# Designing a nanobody against CutA

The target is the divalent-cation tolerance protein CutA from unclassified Candidatus Saccharibacteria.

Target sequence: MSRFCQVWLTVGDKDQADKIASVLLAKQLVACVRQIPTSSDFRWKGKVEHSDEIILLMESSLELFENIEEEVTKLHKYDTFVLEATPISSISKSAQKWLKDELKNV

Starting nanobody, numbered sequentially along the chain: QVQLVETGGGLVQPGGSLKLSCAASGSISSFFDVGWYRQAPGKQRELVATMFSDGSIYSEDSVKGRFTISRDNAKNTVYLQMNSLKPEDTAVYYCNARPKPRSLDDYWGQGTQVTVSS

Backbone model:
């Protein structure tokens, strides 16, 4: 049985967000991509940096995580990116059917 | 409104080559992307390769190194050069063009059959 999850990825600009979202959706690796503008403060090479970025919040399954990482690695401009999965403990019945129907079978 | 017409499909032996063309009835140079999908019998349609408006390219791992996507903006045409063809490449190939990243108004061609057989 598929283990559904939320997948989070931060990207540096709208162009990158659109390309990554388009490929992941076309390959049925995610069922949805929400693009959320954000302001990030983070430590980098001994300093605190700031950047305006975009969060991609996606619905997928844990079984697809490695495939998602492979595609993001090809498309992401940063050498270091944060790709995370959080298991979904409960989800509405209609959304559960939607995820089962739209995600790539493994 | 844009119409897409694929040509160049056919029967070819394993190891052979084909060049598919997708002619658009209008300018597609500013579209988000224009590319190729394929559908084998009994299988879901899958992305093969696409070219984004800035010229960057995405290709499926199974065709990388063998298939090359290119375009001629003056002719409003996108090409798929397919080399080292395998029986697994047998499918109907469809041209797809998206005016915007989030669009329900994608344009699709009618498809062209590619058969790789001894």
């Amino acid at each position: 049985m598929s283990r559904f999850c939320q997948v989070w990825l931060t990207v540096g600009d709208k162009d990158q967000a659109d390309k990554i979202a388009s490929v992941l959706l076309a390959k049925q690796l995610v069922a949805c991509v929400r693009q959320i503008p954000t302001s990030s403060d983070f430590r980098w090479k001994g300093k605190v940096e700031h950047s305006d970025e975009i969060i991609l919040l996606m619905e997928s399954s844990l079984e697809l995580f490695e495939n998602i990482e492979e595609e993001v690695t090809k498309l992401h401009k940063y050498d270091t990116f944060v790709l995370e999965a959080t298991p979904i403990s409960s989800i509405s019945k209609s959304a559960q059917k939607w995820l089962k129907d739209e995600l790539k079978n493994v | 409104q844009v119409q897409l017409v694929e040509t160049g499909g056919g029967l070819v032996q394993p190891g052979g080559s084909l060049k598919l063309s997708c002619a658009a009835s209008g300018s597609i140079s500013s579209f988000f992307d224009v590319g190729w999908y394929r559908q084998a019998p009994g299988k879901q349609r899958e992305l093969v390769a696409t070219m984004f408006s800035d010229g960057s390219i995405y290709s499926e791992d199974s065709v990388k190194g063998r298939f090359t996507i290119s375009r001629d903006n003056a002719k409003n045409t996108v090409y798929l050069q397919m080399n080292s063809l395998k029986p697994e490449d047998t499918a109907v190939y469809y041209c797809n063009a998206r005016p915007k990243p989030r669009s329900l108004d994608d344009y699709w061609g009618q498809g062209t059959q590619v058969t790789v057989s001894s």

Every structure and binding effect here is predicted by computation, and nothing was measured experimentally.

## The CDR2 aromatics

Problem: In the nanobody's CDR2, Phe52 rests against the target's Lys19. What does Phe52Trp do?

Solution: It scores above the starting design and becomes the baseline. Tryptophan keeps the Lys19 contact and also reaches the target's Val23, so its larger ring probably covers more of the helix's nonpolar surface.

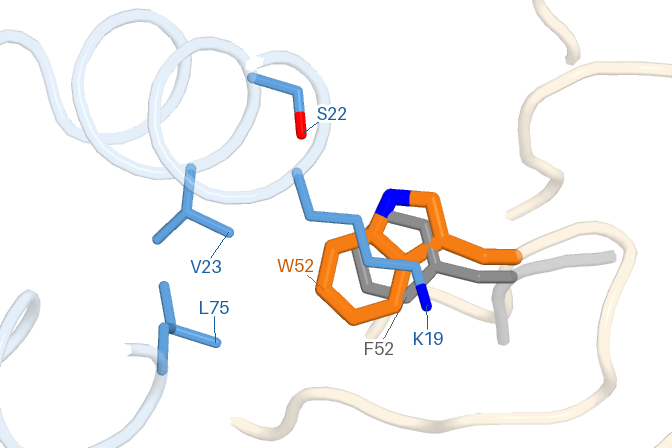
Phe52Trp beside Lys19, Ser22, Val23 and Leu75, with the old side chain gray, the new one orange and target residues blue. These views use one predicted model apiece and draw its polar contacts as dashes; the description keeps to bonds found in a majority of the models.

Problem: Tyr58, also in CDR2, lies against the target's Val23 and Glu71 and hydrogen-bonds to Lys27 and Glu71. How does Tyr58Asp fare?

Solution: The variant scores far below the baseline and cannot be placed reliably on the target. Aspartate removes the ring and would bring negative charge toward Glu71, both plausible costs.

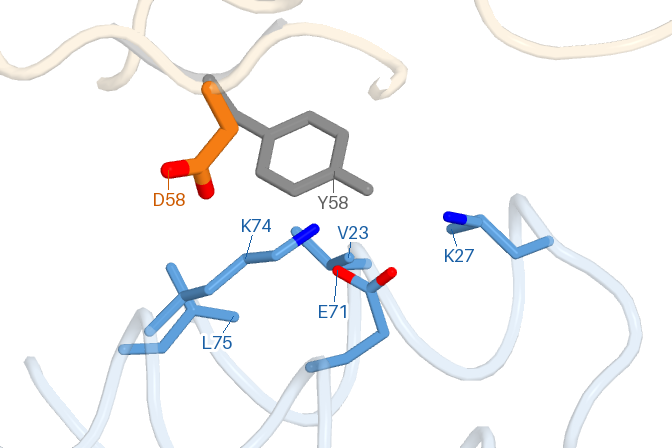
Tyr58Asp overlaid on the baseline pose, near target Val23, Lys27 and Glu71.

Problem: What about Tyr58Phe, which removes only the hydroxyl that bonds to the target's Lys27 and Glu71?

Solution: This scores below the baseline. The ring still meets Val23 and Glu71, but both hydrogen bonds vanish, suggesting that the hydroxyl contributes in its own right.

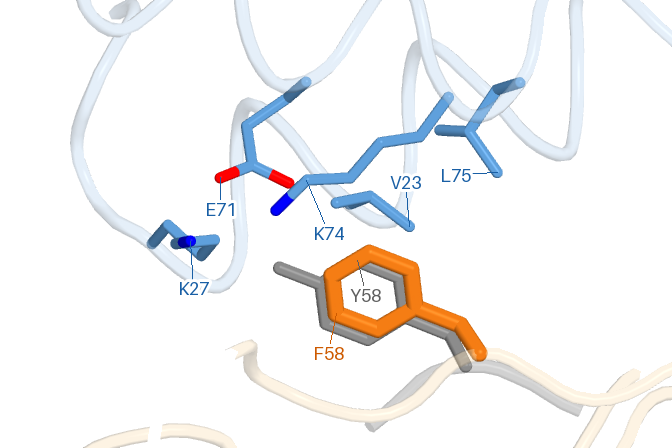
Tyr58Phe with target Val23, Lys27 and Glu71.

Problem: The nanobody's Trp52 covers the target's Lys19 and Val23. What follows from Trp52Ser?

Solution: The design scores far below the baseline, and its binding position becomes uncertain. Serine is probably too small to cover either residue.

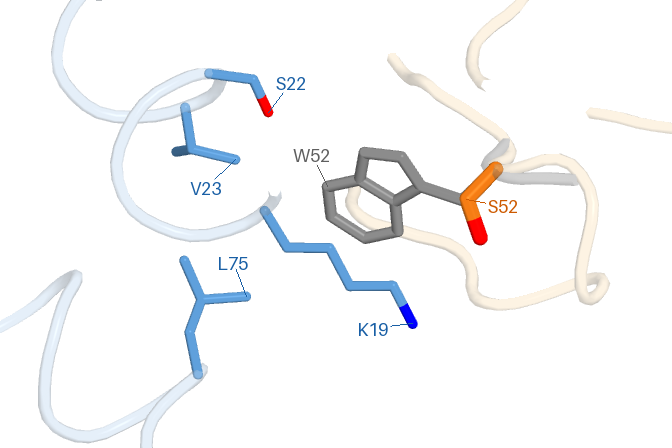
Trp52Ser overlaid on the baseline pose, near target Lys19 and Val23.

## The loops around target Lys19 and Ser22

Problem: Arg98 in CDR3 only grazes the target's Ser22. How does Arg98Pro compare?

Solution: It scores far below the baseline, with no dependable docking arrangement. So faint a contact does not explain the drop. Proline restricts the backbone and lacks an amide hydrogen, so it may distort the base of CDR3.

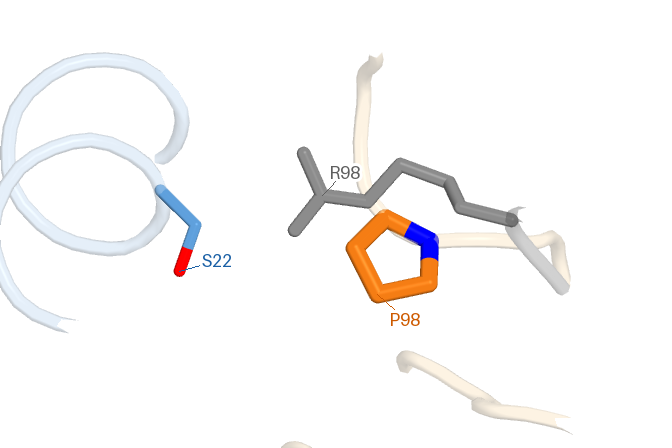
Arg98Pro overlaid on the baseline pose, near target Ser22.

Problem: Phe32 in CDR1 sits against the target's Asp18 and Ser22. What is the effect of Phe32Lys?

Solution: The mutant scores below the baseline. Lysine could in principle pair with Asp18, yet it forms no lasting contact. The nanobody's Pro101 also leaves Asp18, and its Asp61 moves away from the target's Glu71. The ring may help seat the neighbouring loops.

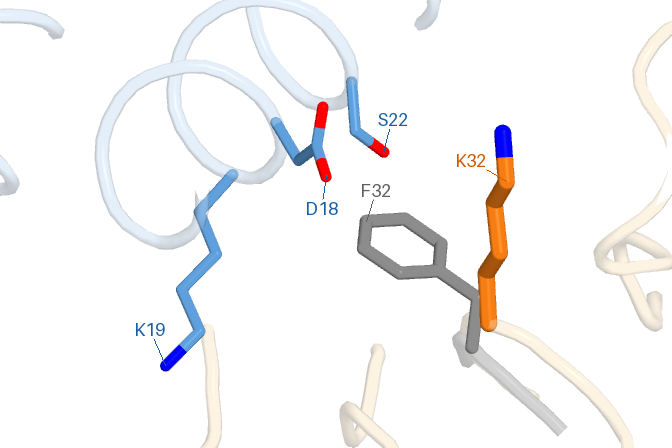
Phe32Lys with target Asp18, Lys19 and Ser22.

Problem: Asp54 in CDR2 forms a salt bridge with the target's Lys19 but lies near the like-charged Asp15. Where does Asp54Ser land?

Solution: It scores far below the baseline, and no convincing complex emerges. The salt bridge appears to be worth more than any relief from repulsion.

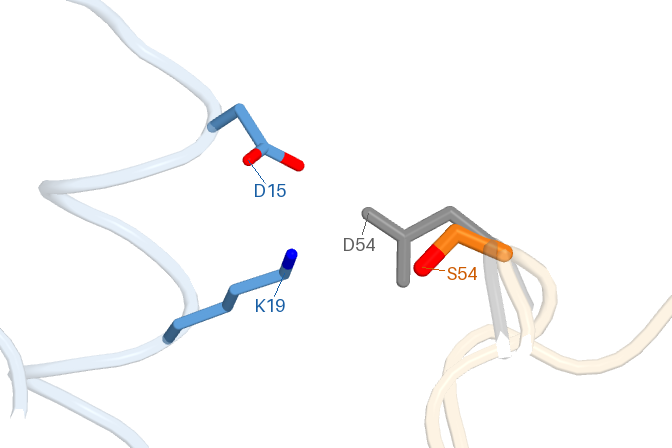
Asp54Ser overlaid on the baseline pose, near target Asp15 and Lys19.

Problem: Asp33 in CDR1 just brushes the target's Ser22. What comes of Asp33Ser?

Solution: This design scores above the baseline and replaces it. Ser33 has no consistent contact with the target, so direct contacts do not explain the gain. One possibility is that a small neutral residue is easier to accommodate beside the interface than a carboxylate.

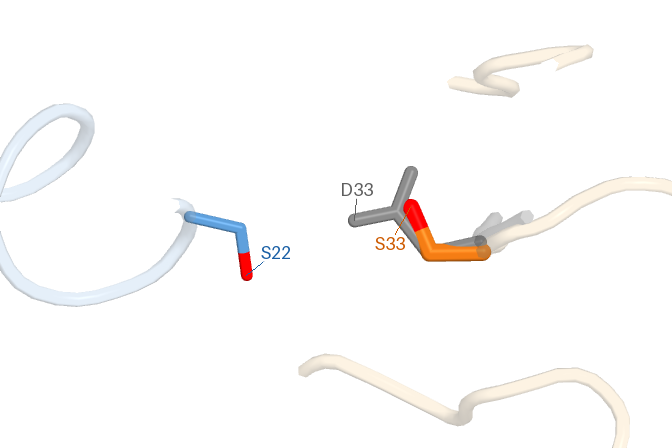
Asp33Ser with target Ser22.

Problem: In the new baseline, Trp52 touches the target's Leu75 as well as Lys19 and Val23. How does Trp52Gln do?

Solution: It scores far below the baseline and yields no trustworthy pose. Glutamine is longer than serine, but its flexible, polar side chain probably cannot stand in for a broad ring on this largely nonpolar patch.

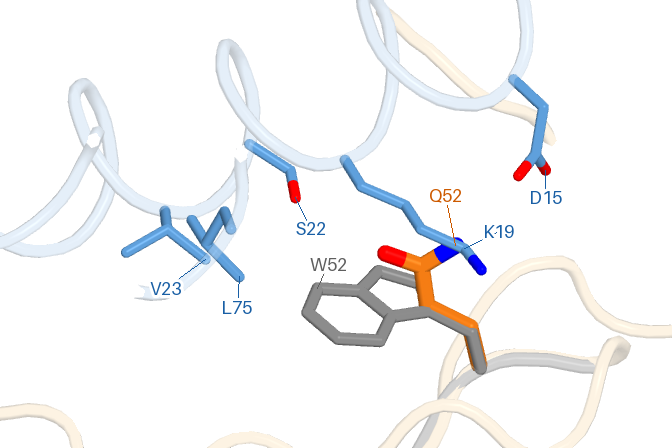
Trp52Gln overlaid on the baseline pose, near target Lys19, Val23 and Leu75.

Problem: What happens when Phe32Asn replaces the CDR1 ring lying on the target's Asp18 and Ser22?

Solution: The result scores far below the baseline. Asn32 makes no persistent contact, and a new hydrogen bond from the nanobody's Arg98 to Ser22 does not compensate. As with lysine, the likely cost is lost ring packing.

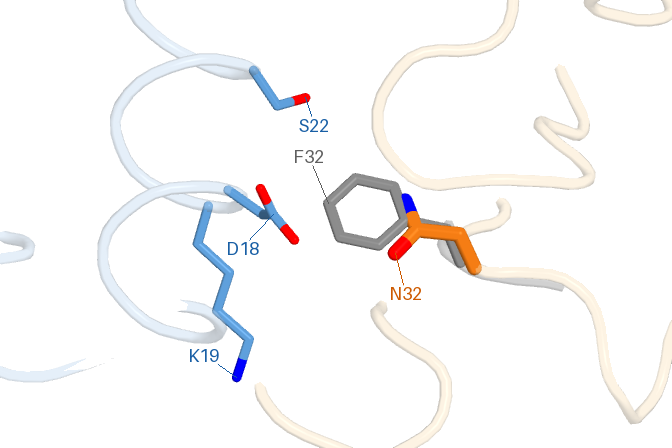
Phe32Asn with target Asp18, Lys19 and Ser22.

## CDR2 across target Val23

Problem: The nanobody's Tyr58 spans the target's Val23, Lys27 and Glu71. What does Tyr58Lys change?

Solution: The variant scores far below the baseline, with its placement unresolved. Lysine might attract Glu71, but it could also repel Lys27 and offers Val23 no ring. Neither charge tried here substitutes for tyrosine.

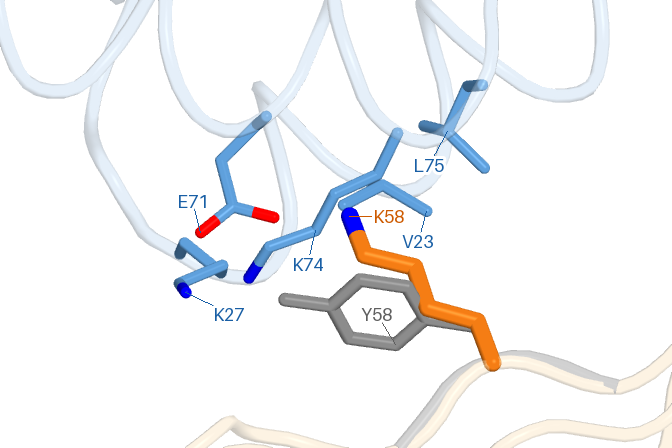
Tyr58Lys overlaid on the baseline pose, near target Val23, Lys27 and Glu71.

Problem: With Ser33 in the nanobody and Trp52 against the target's Lys19, Val23 and Leu75, how does Trp52Ser fare?

Solution: Again it scores far below the baseline, without a credible binding mode. The need for a large ring seems to hold with either residue at position 33.

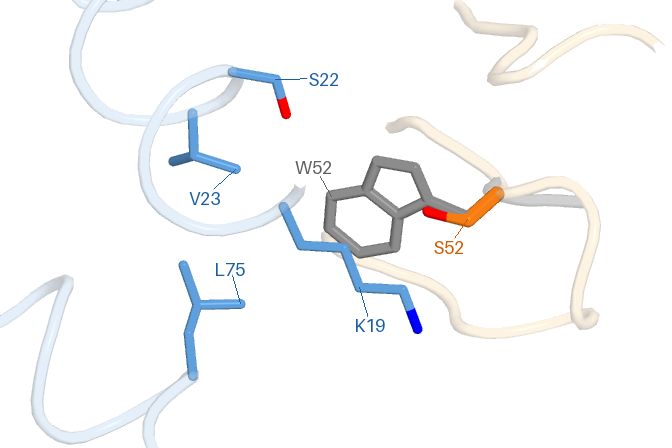
Trp52Ser overlaid on the baseline pose, near target Lys19, Val23 and Leu75.

## CDR3 and the CDR2 rings

Problem: Arg102 in CDR3 is close to the target's Lys14, another positive charge. What does Arg102His bring?

Solution: It scores level with the baseline, which stays in place. Histidine trades the like-charge pairing for a hydrogen bond to Lys14. That sounds favorable, but such polar contacts may count for little if water can compete for them.

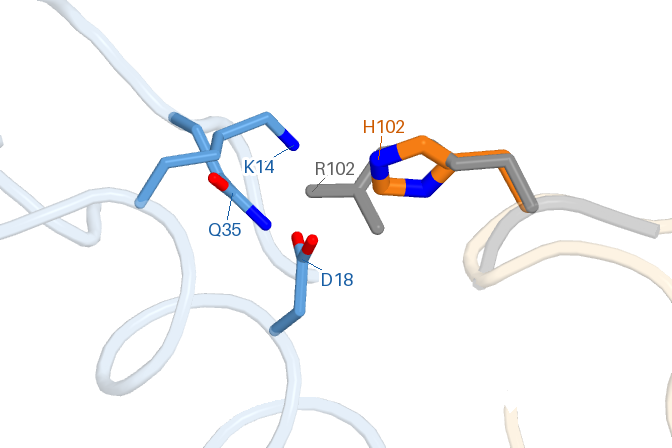
Arg102His with target Lys14, Asp18 and Gln35.

Problem: Pro101 in CDR3 leans on the target's Asp18. How does Pro101Val compare?

Solution: The two score about the same, and proline is kept. Valine also touches Asp18, suggesting that proline's rigid ring is not required.

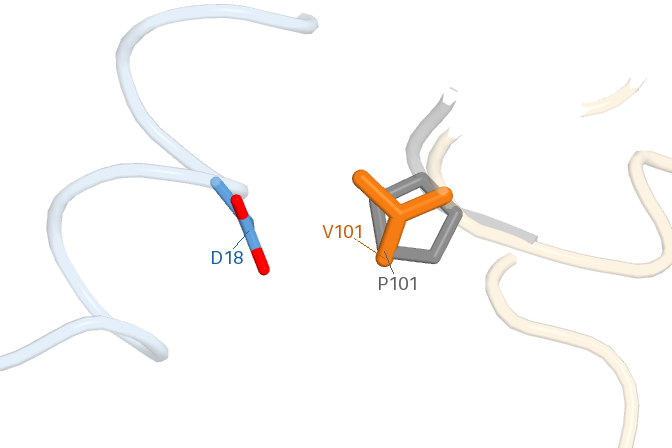
Pro101Val with target Asp18.

Problem: In the Ser33 baseline, Tyr58 still contacts the target's Val23 and hydrogen-bonds to Lys27 and Glu71. What does Tyr58Phe do here?

Solution: It scores below the baseline once more. Phenylalanine lies against all three residues but hydrogen-bonds to none, so packing apparently cannot replace the hydroxyl.

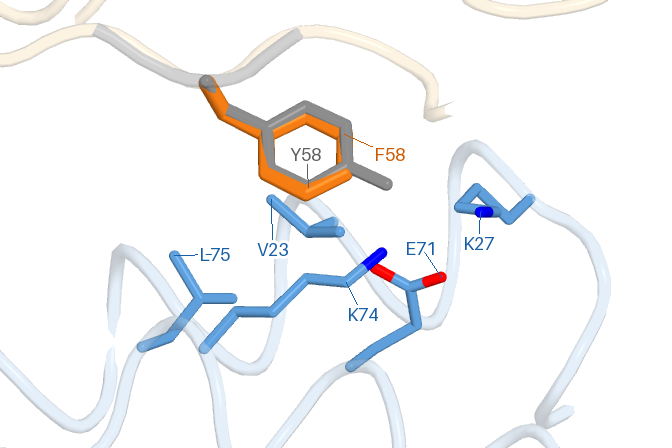
Tyr58Phe with target Val23, Lys27 and Glu71.

Problem: Trp52Phe restores the nanobody's original residue where tryptophan meets the target's Lys19, Val23 and Leu75. What is the outcome?

Solution: The reversion scores below the baseline. Only the Lys19 contact survives. Phenylalanine costs less than serine or glutamine, which fits a site that rewards aromatic surface area.

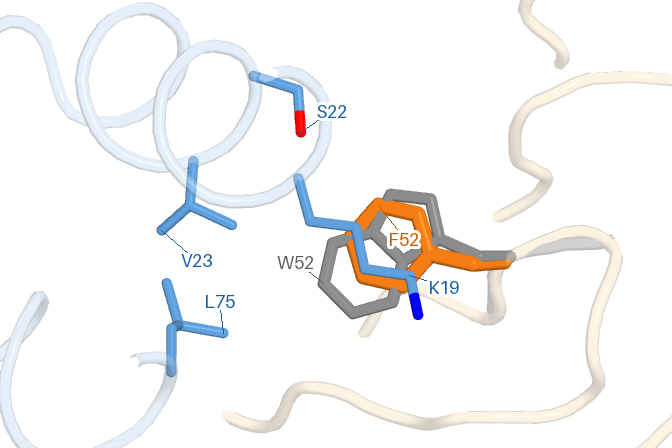
Trp52Phe with target Lys19, Val23 and Leu75.

Problem: What follows when Pro101Gly removes the CDR3 side chain touching the target's Asp18?

Solution: It scores on a par with the baseline and is not adopted. Gly101 has no regular target contact. Meanwhile the nanobody's Trp52 gains a hydrogen bond to the target's Ser22, and its Asp61 moves away from the target's Glu71. Either the lost contact matters little or these shifts offset it.

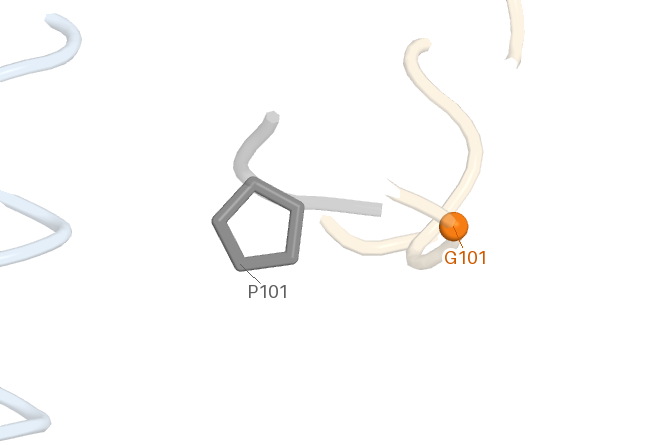
Pro101Gly with the earlier binder laid onto the new pose, and no target residue near enough to draw.

Problem: Tyr58Ile puts a branched hydrocarbon where the nanobody's tyrosine meets the target's Val23, Lys27 and Glu71. How does it fare?

Solution: This mutation scores far below the baseline. Isoleucine touches the target's Val23 and Leu75 but loses Lys27 and Glu71. Nonpolar contact alone seems insufficient without the ring's reach and the hydroxyl's bonds.

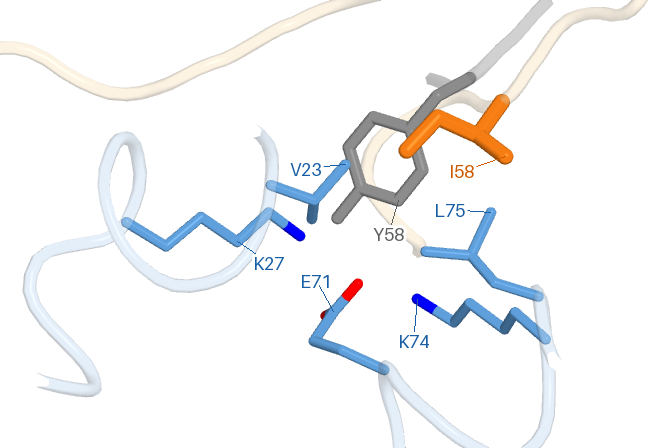
Tyr58Ile with target Val23, Lys27, Glu71 and Leu75.

## The whole interface

The best design carries Phe52Trp and Asp33Ser. It scores above the starting nanobody, and its predicted interface is moderately confident.

Final sequence: QVQLVETGGGLVQPGGSLKLSCAASGSISSFFSVGWYRQAPGKQRELVATMWSDGSIYSEDSVKGRFTISRDNAKNTVYLQMNSLKPEDTAVYYCNARPKPRSLDDYWGQGTQVTVSS

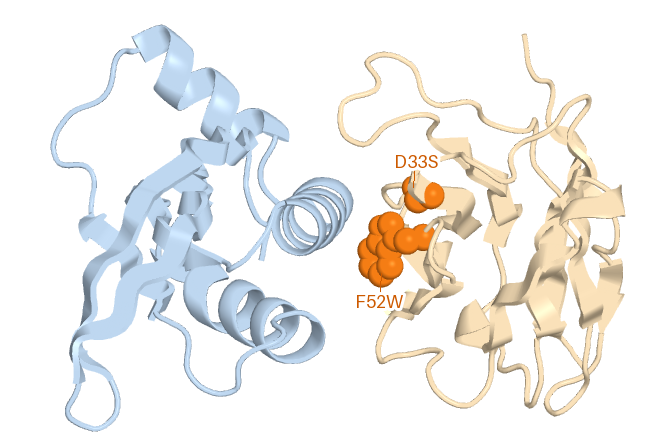
The final complex, with the target pale blue, the nanobody pale orange and the side chains that differ from the start as orange spheres.

The predictions favor three aromatic residues on the binder, set against the target's helices. Position 52 does best with tryptophan, covering Lys19, Val23 and Leu75. Position 58 does best with tyrosine, whose ring meets Val23 while its hydroxyl bonds to Lys27 and Glu71. Position 32 prefers phenylalanine against Asp18 and Ser22.

They also favor keeping the binder's Asp54 paired with the target's Lys19, and serine over aspartate at binder position 33. The binder's Ser56, Glu60 and Asp61 make modelled polar contacts with target Lys19, Lys27 and Lys74 respectively, but were not varied. Binder positions 101 and 102 tolerate the substitutions tried.

The changes to avoid, by these predictions, are proline at position 98, loss of the charge at 54, and smaller or nonaromatic replacements for any of the three rings.